A glutamate sits on a helix at the heart of this site, beside an exposed isoleucine and a turn away from an arginine and an aspartate. The target is an XRE family transcriptional regulator from Pseudomonadota, possibly one domain of it, and the binder is a nanobody.

Target sequence: MMLRLWQRERGYSDTDAGAHFGVTRQTWLRWKGGAVPGPAHMIELFRDGVAQPNDFYDLPELVAPRKAA

Starting nanobody: QVQLVESGGGLVQAGGSLRLSCAASGNILDTYRVGWYRQTPGSQRELVATIEMKIGGPAGNTNYVDSVKGRFTISGDNAKNTVYLQMSSLKPEDTAVYYCNLKSADVALFILYDYWGQGTQVTVSS

All structures and effects on binding here are computed estimates, untested by experiment. Numbering runs sequentially along each chain and follows no antibody scheme.

At the outset, the binder's R33, in CDR1, forms a salt bridge with that glutamate, the target's E44. CDR3 lies along the same helix, from A40 to R47, while the binder's framework covers the target from S13 to V23. Mutations are always in the binder, and each design is compared with the working design, the best so far.

## Design 1: F110M and L112R

Could F110M with L112R give the binder a tighter hold on the target?

Result: No, a far looser hold is predicted, and both mutations are dropped. In CDR3, F110 rests on the target's I43, and L112 on its E44 and R47. The variant has no reliable pose. An arginine at 112 might be repelled by R47, though the methionine could also contribute.

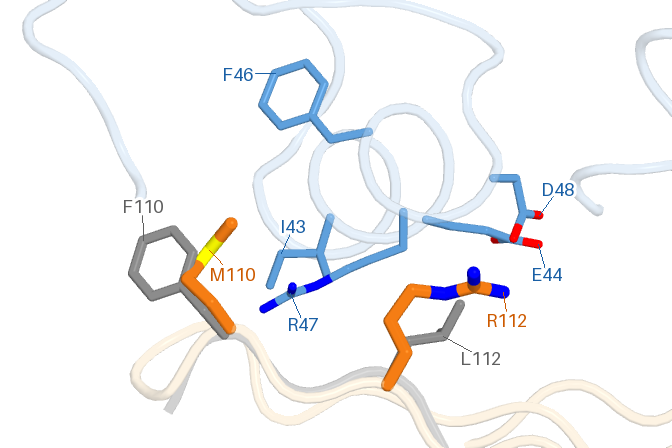
L112R and F110M overlaid on the earlier pose near target I43, E44 and R47, with old side chains gray, new ones orange and target residues blue. These views use one predicted model apiece and draw its polar contacts as dashes; the text goes by what most predictions agree on, which may be fewer bonds.

## Design 2: R33L and F110D

Is R33L with F110D likely to be harmful to binding?

Result: Yes, it is predicted to be very harmful, and neither is kept. Besides pairing with E44, the binder's R33 lies against the target's F21 and hydrogen-bonds to its backbone. Leucine can make neither polar interaction, and aspartate puts a charge beside the target's nonpolar I43. Either could explain why the model finds no convincing complex.

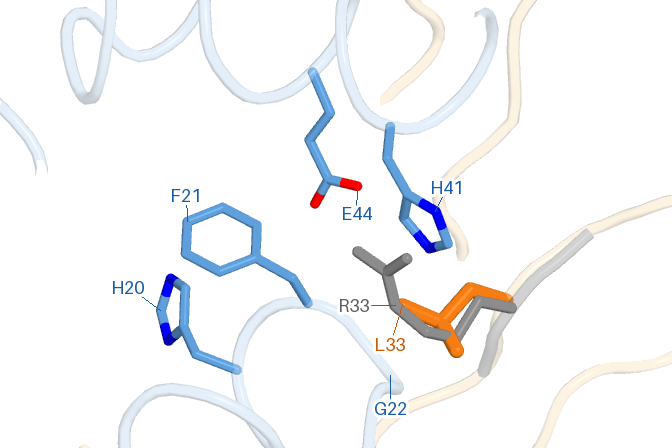
R33L overlaid on the earlier pose near target F21 and E44.

## Design 3: D106I and L112Q

Does D106I with L112Q leave predicted binding unchanged?

Result: No, it falls steeply, and the pair is discarded. The binder's D106, in CDR3, only grazes the target's I43, whereas L112 sits against E44 and R47. With no dependable pose, the two mutations cannot be told apart here.

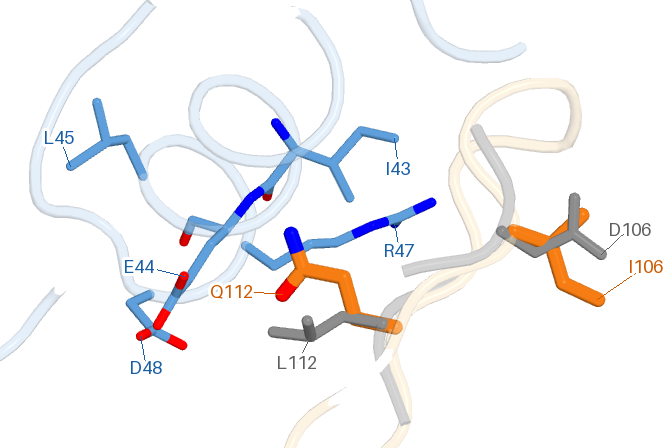
L112Q and D106I overlaid on the earlier pose near target I43, E44 and R47.

## Design 4: L112Q

How is binding affected by L112Q alone?

Result: Very negatively, according to the prediction, so leucine stays. This one mutation is enough to leave the pose uncertain. Although the target's E44 and R47 have charged tips, their stems are hydrocarbon, and a leucine probably covers these better than a polar glutamine does.

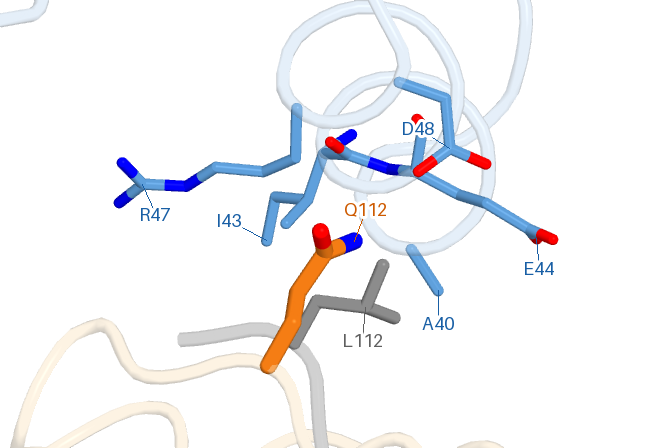
L112Q overlaid on the earlier pose near target E44 and R47.

## Design 5: K103N and L112F

Is binding expected to get worse or better with K103N and L112F?

Result: Much worse, most likely, and the starting nanobody remains the working design. Asparagine removes the charge of K103, a CDR3 residue just brushing the target's E44, while phenylalanine adds bulk against E44 and R47. No settled pose emerges to show which matters more.

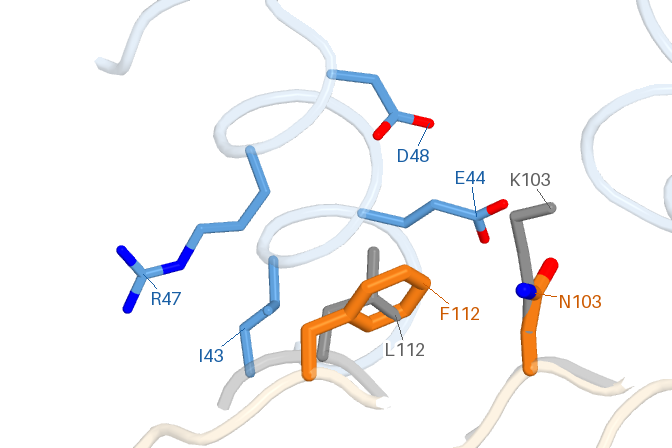
L112F and K103N overlaid on the earlier pose near target E44, R47 and D48.

## Design 6: K103R

Could K103R give the binder a tighter hold?

Result: Yes, a tighter hold is predicted, and this becomes the working design. Where lysine hardly reaches the target's E44, arginine lies against it and forms salt bridges with both E44 and D48. Its longer reach and broad charged tip seem well suited to two acids one helical turn apart.

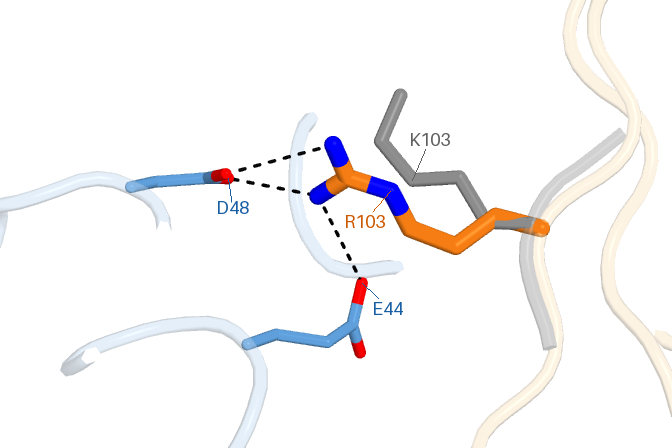
K103R with target E44 and D48.

## Design 7: E52V and R103H

Is E52V with R103H likely to be harmful to binding?

Result: Yes, severe harm is predicted, and both are dropped. Histidine, shorter and mostly uncharged, still touches the target's E44 but loses both salt bridges, a plausible cause. At 52, in CDR2, valine skims the target's G22 as glutamate does. The binder's R33 loses contact with G22, and gains elsewhere, including hydrogen bonds to the target backbone at A19 and T24, do not compensate.

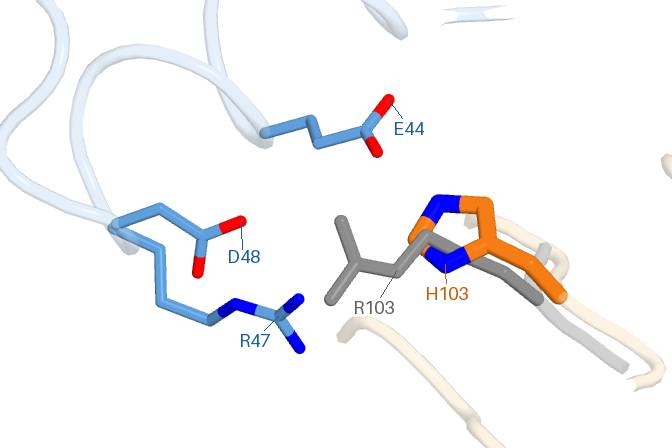
R103H with target E44, R47 and D48.

## Design 8: A105V and F110I

Does A105V with F110I leave predicted binding unchanged?

Result: No, it goes up, and both join K103R in the working design. Valine at 105, in CDR3, keeps alanine's contact with the target's A40 and also reaches I43. Isoleucine at 110 stays on I43, and its backbone now hydrogen-bonds to the target's R47.

The binder's T50 also gains a hydrogen bond to the backbone of A19, while its L112 leaves E44 and its R33 leaves G22. Branched nonpolar side chains may fit more snugly around I43, but the credit belongs to the pair.

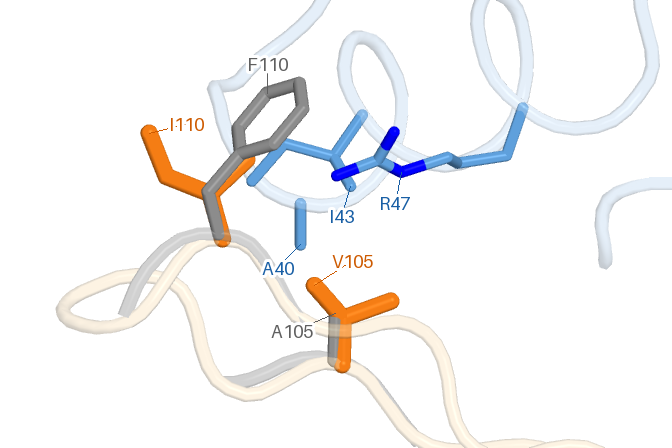
F110I and A105V with target A40, I43 and R47.

## Design 9: T50Y and L112I

How is binding affected by T50Y with L112I?

Result: The predicted effect is strongly negative, so neither is carried forward. Tyrosine replaces the small CDR2 threonine bonded to the target's A19, and isoleucine reshapes the contact with R47. The pose becomes unreliable. Crowding by the ring is plausible, but isoleucine cannot be cleared.

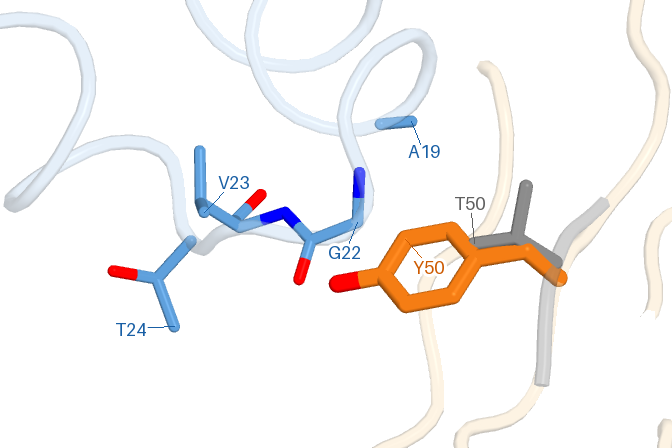
T50Y with target A19, G22, V23 and T24.

## Design 10: R103Y and I110R

Is binding expected to get worse or better with R103Y and I110R?

Result: Far worse, most likely, and the working design stands. Tyrosine cannot form salt bridges with the target's E44 and D48, and arginine at 110 brings positive charge toward its I43 and R47. Both may contribute to the lack of a credible pose.

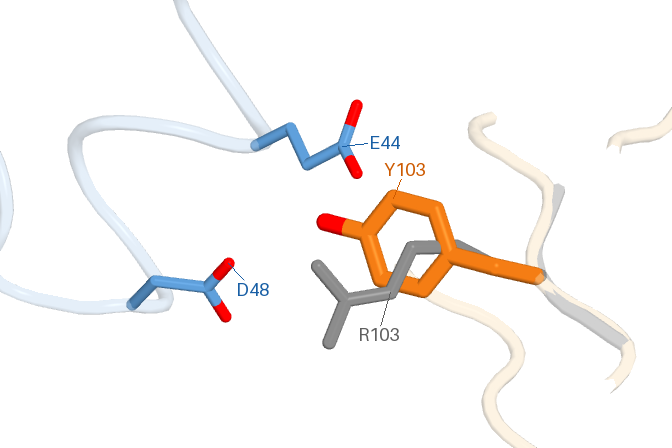
R103Y overlaid on the earlier pose near target E44 and D48.

## Design 11: L112W

Could L112W give the binder a tighter hold?

Result: No, the modelled hold is much looser, and leucine is retained. Replacing the leucine that leans on the target's R47 leaves no trustworthy pose. Tryptophan can stack against arginine, but there may be too little room for it here.

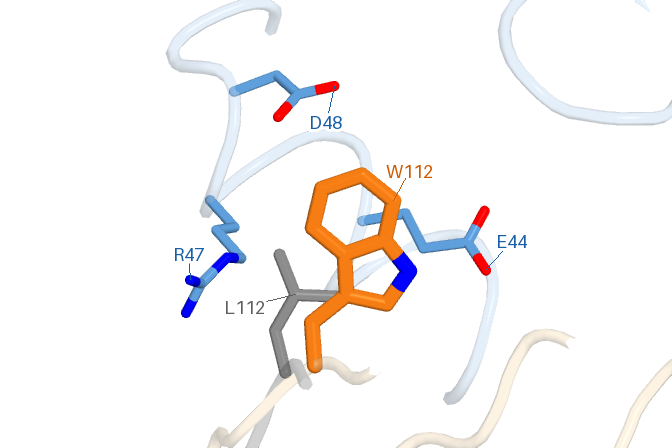
L112W with target E44, R47 and D48.

## Design 12: R33N and L112F

Is R33N with L112F likely to be harmful to binding?

Result: Yes, it is expected to be very harmful, and both are set aside. Asparagine lacks the reach and charge with which R33 links the target's F21 and E44, and phenylalanine again puts a ring beside R47. The model cannot place this variant with confidence, and either change could be responsible.

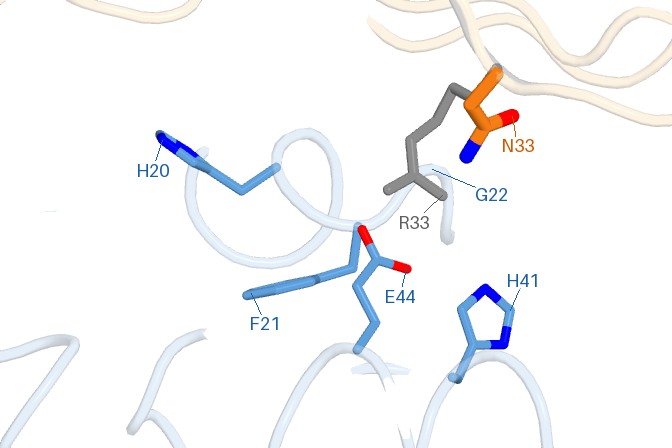
R33N overlaid on the earlier pose near target F21 and E44.

## Design 13: R33Y

Does R33Y leave predicted binding unchanged?

Result: No, it drops sharply, so arginine stays. Tyrosine could in principle lie against the target's F21 and donate a hydrogen bond, yet no reliable pose appears. This single mutation suggests that the position needs arginine's flexible reach, its charge opposite E44, or both.

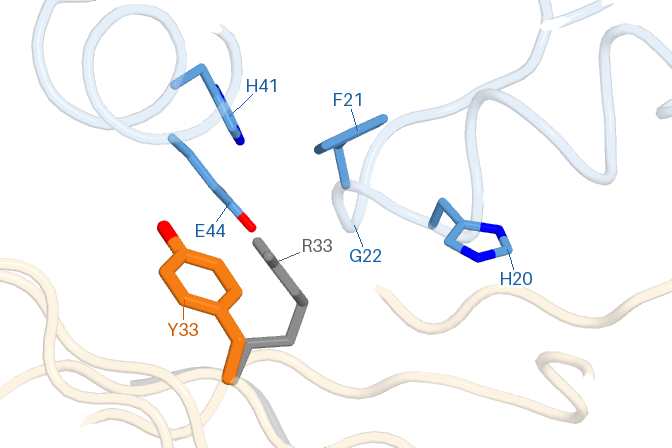
R33Y overlaid on the earlier pose near target F21 and E44.

## Design 14: V107F

How is binding affected by V107F?

Result: Very negatively in the model, and valine is kept. V107, in CDR3, nestles against the target's P39 and A40 at the start of the helix. Phenylalanine loses both contacts and only brushes I43, probably because the ring is too large for that spot.

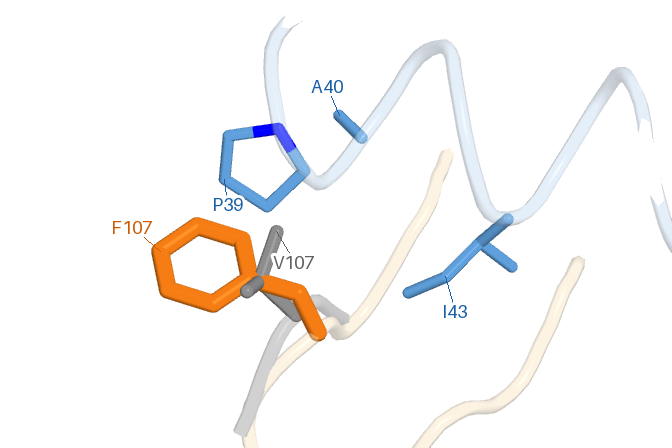
V107F with target P39, A40 and I43.

## Design 15: R103F and I110L

Is binding expected to get worse or better with R103F and I110L?

Result: Much worse, most likely, and neither is adopted. The pose is again uncertain. Leucine is a modest change against the target's I43, whereas phenylalanine offers no charge to E44 and D48. That makes R103F the likelier cause, though it is not tested alone.

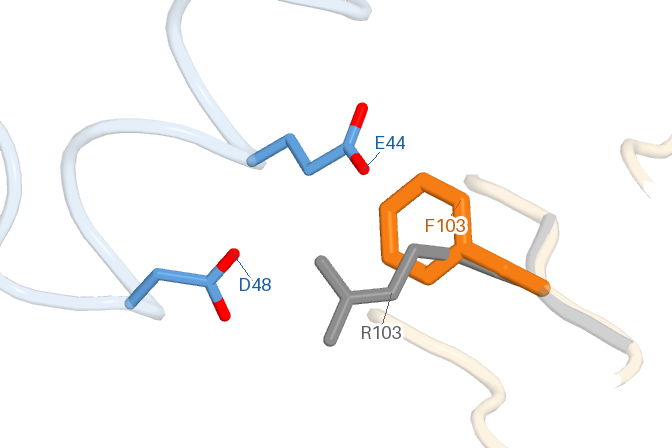
R103F overlaid on the earlier pose near target E44 and D48.

## Design 16: T50V and L112V

Could T50V with L112V give the binder a tighter hold?

Result: Yes, the computed hold is tighter, and both enter the working design. The smaller valine at 112 touches the target's I43 as well as R47. Valine at 50 gives up threonine's hydrogen bond and only skims A19 and G22.

Elsewhere, the binder's R33 regains G22, its N63 shifts a hydrogen bond from the backbone of G22 to that of V23, and its I110 loses the bond to R47. Closer packing around I43 may outweigh the lost bonds, but neither mutation is isolated.

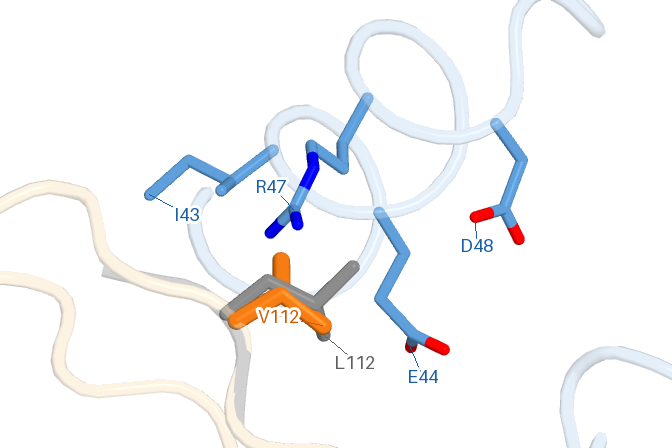
L112V with target I43, E44, R47 and D48.

## Design 17: E52V

Is E52V alone likely to be harmful to binding?

Result: Yes, it is predicted to be harmful, so glutamate stays. The binder's E52 only grazes the target's F21 and G22, and valine makes no lasting contact. Three other binder residues each lose a contact: R33 with G22, N63 with V23 and V112 with I43. E52 may therefore help by holding its neighbors in place.

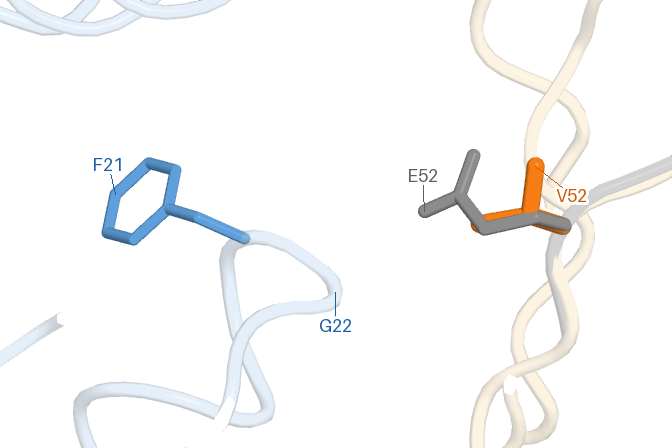
E52V with target F21 and G22.

## Design 18: R103K

Does R103K leave predicted binding unchanged?

Result: No, it goes down, and arginine is retained. In this setting lysine does form salt bridges with the target's E44 and D48, but its charge also sits near R47, and the binder's R33 loses G22. Arginine appears to place its charge more favorably between the acids.

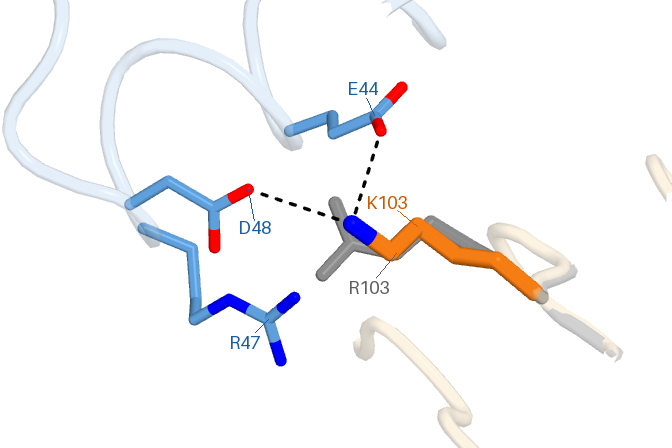
R103K with target E44, R47 and D48.

## Design 19: R103Q and V112Y

How is binding affected by R103Q with V112Y?

Result: A large loss is predicted, and both are rejected. Glutamine removes the charge facing the target's E44 and D48, while tyrosine adds bulk against its I43 and R47. No dependable pose results, and either mutation could account for that.

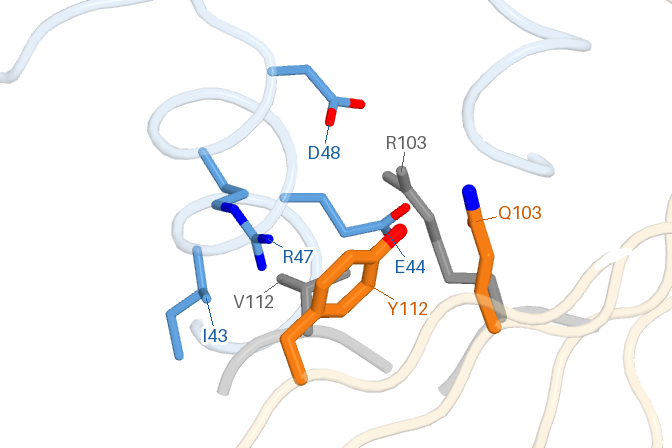
V112Y and R103Q overlaid on the earlier pose near target I43, E44, R47 and D48.

## What the target wants

The best overall is design 16, carrying T50V, K103R, A105V, F110I and L112V. It has a confidently modelled interface and is predicted to bind far better than the starting nanobody.

Final nanobody: QVQLVESGGGLVQAGGSLRLSCAASGNILDTYRVGWYRQTPGSQRELVAVIEMKIGGPAGNTNYVDSVKGRFTISGDNAKNTVYLQMSSLKPEDTAVYYCNLRSVDVALIIVYDYWGQGTQVTVSS

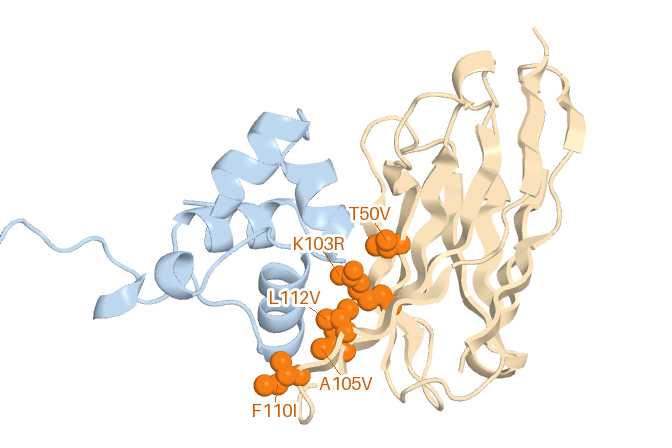
The final complex, with the target pale blue, the binder pale orange and side chains that differ from the start as orange spheres.

The predictions favor two arginines on the binder: R33, linking the target's F21 to E44, and R103, spanning E44 and D48. They also favor compact, branched nonpolar side chains around the target's I43, supplied by V105, V107, I110 and V112.

On the other side of the site, they favor keeping E52 despite its light contact, and they accept valine at 50. The framework's L47, N63, V65 and D66 cover the target from S13 to V23, but are never varied, so their preferences are unknown.

The predictions argue against replacing either arginine, even with lysine at 103, against large rings at 107 or 112, and against polar glutamine at 112. Charge at 110 or 112 and tyrosine at 50 also look unfavorable, though these appear only alongside other mutations.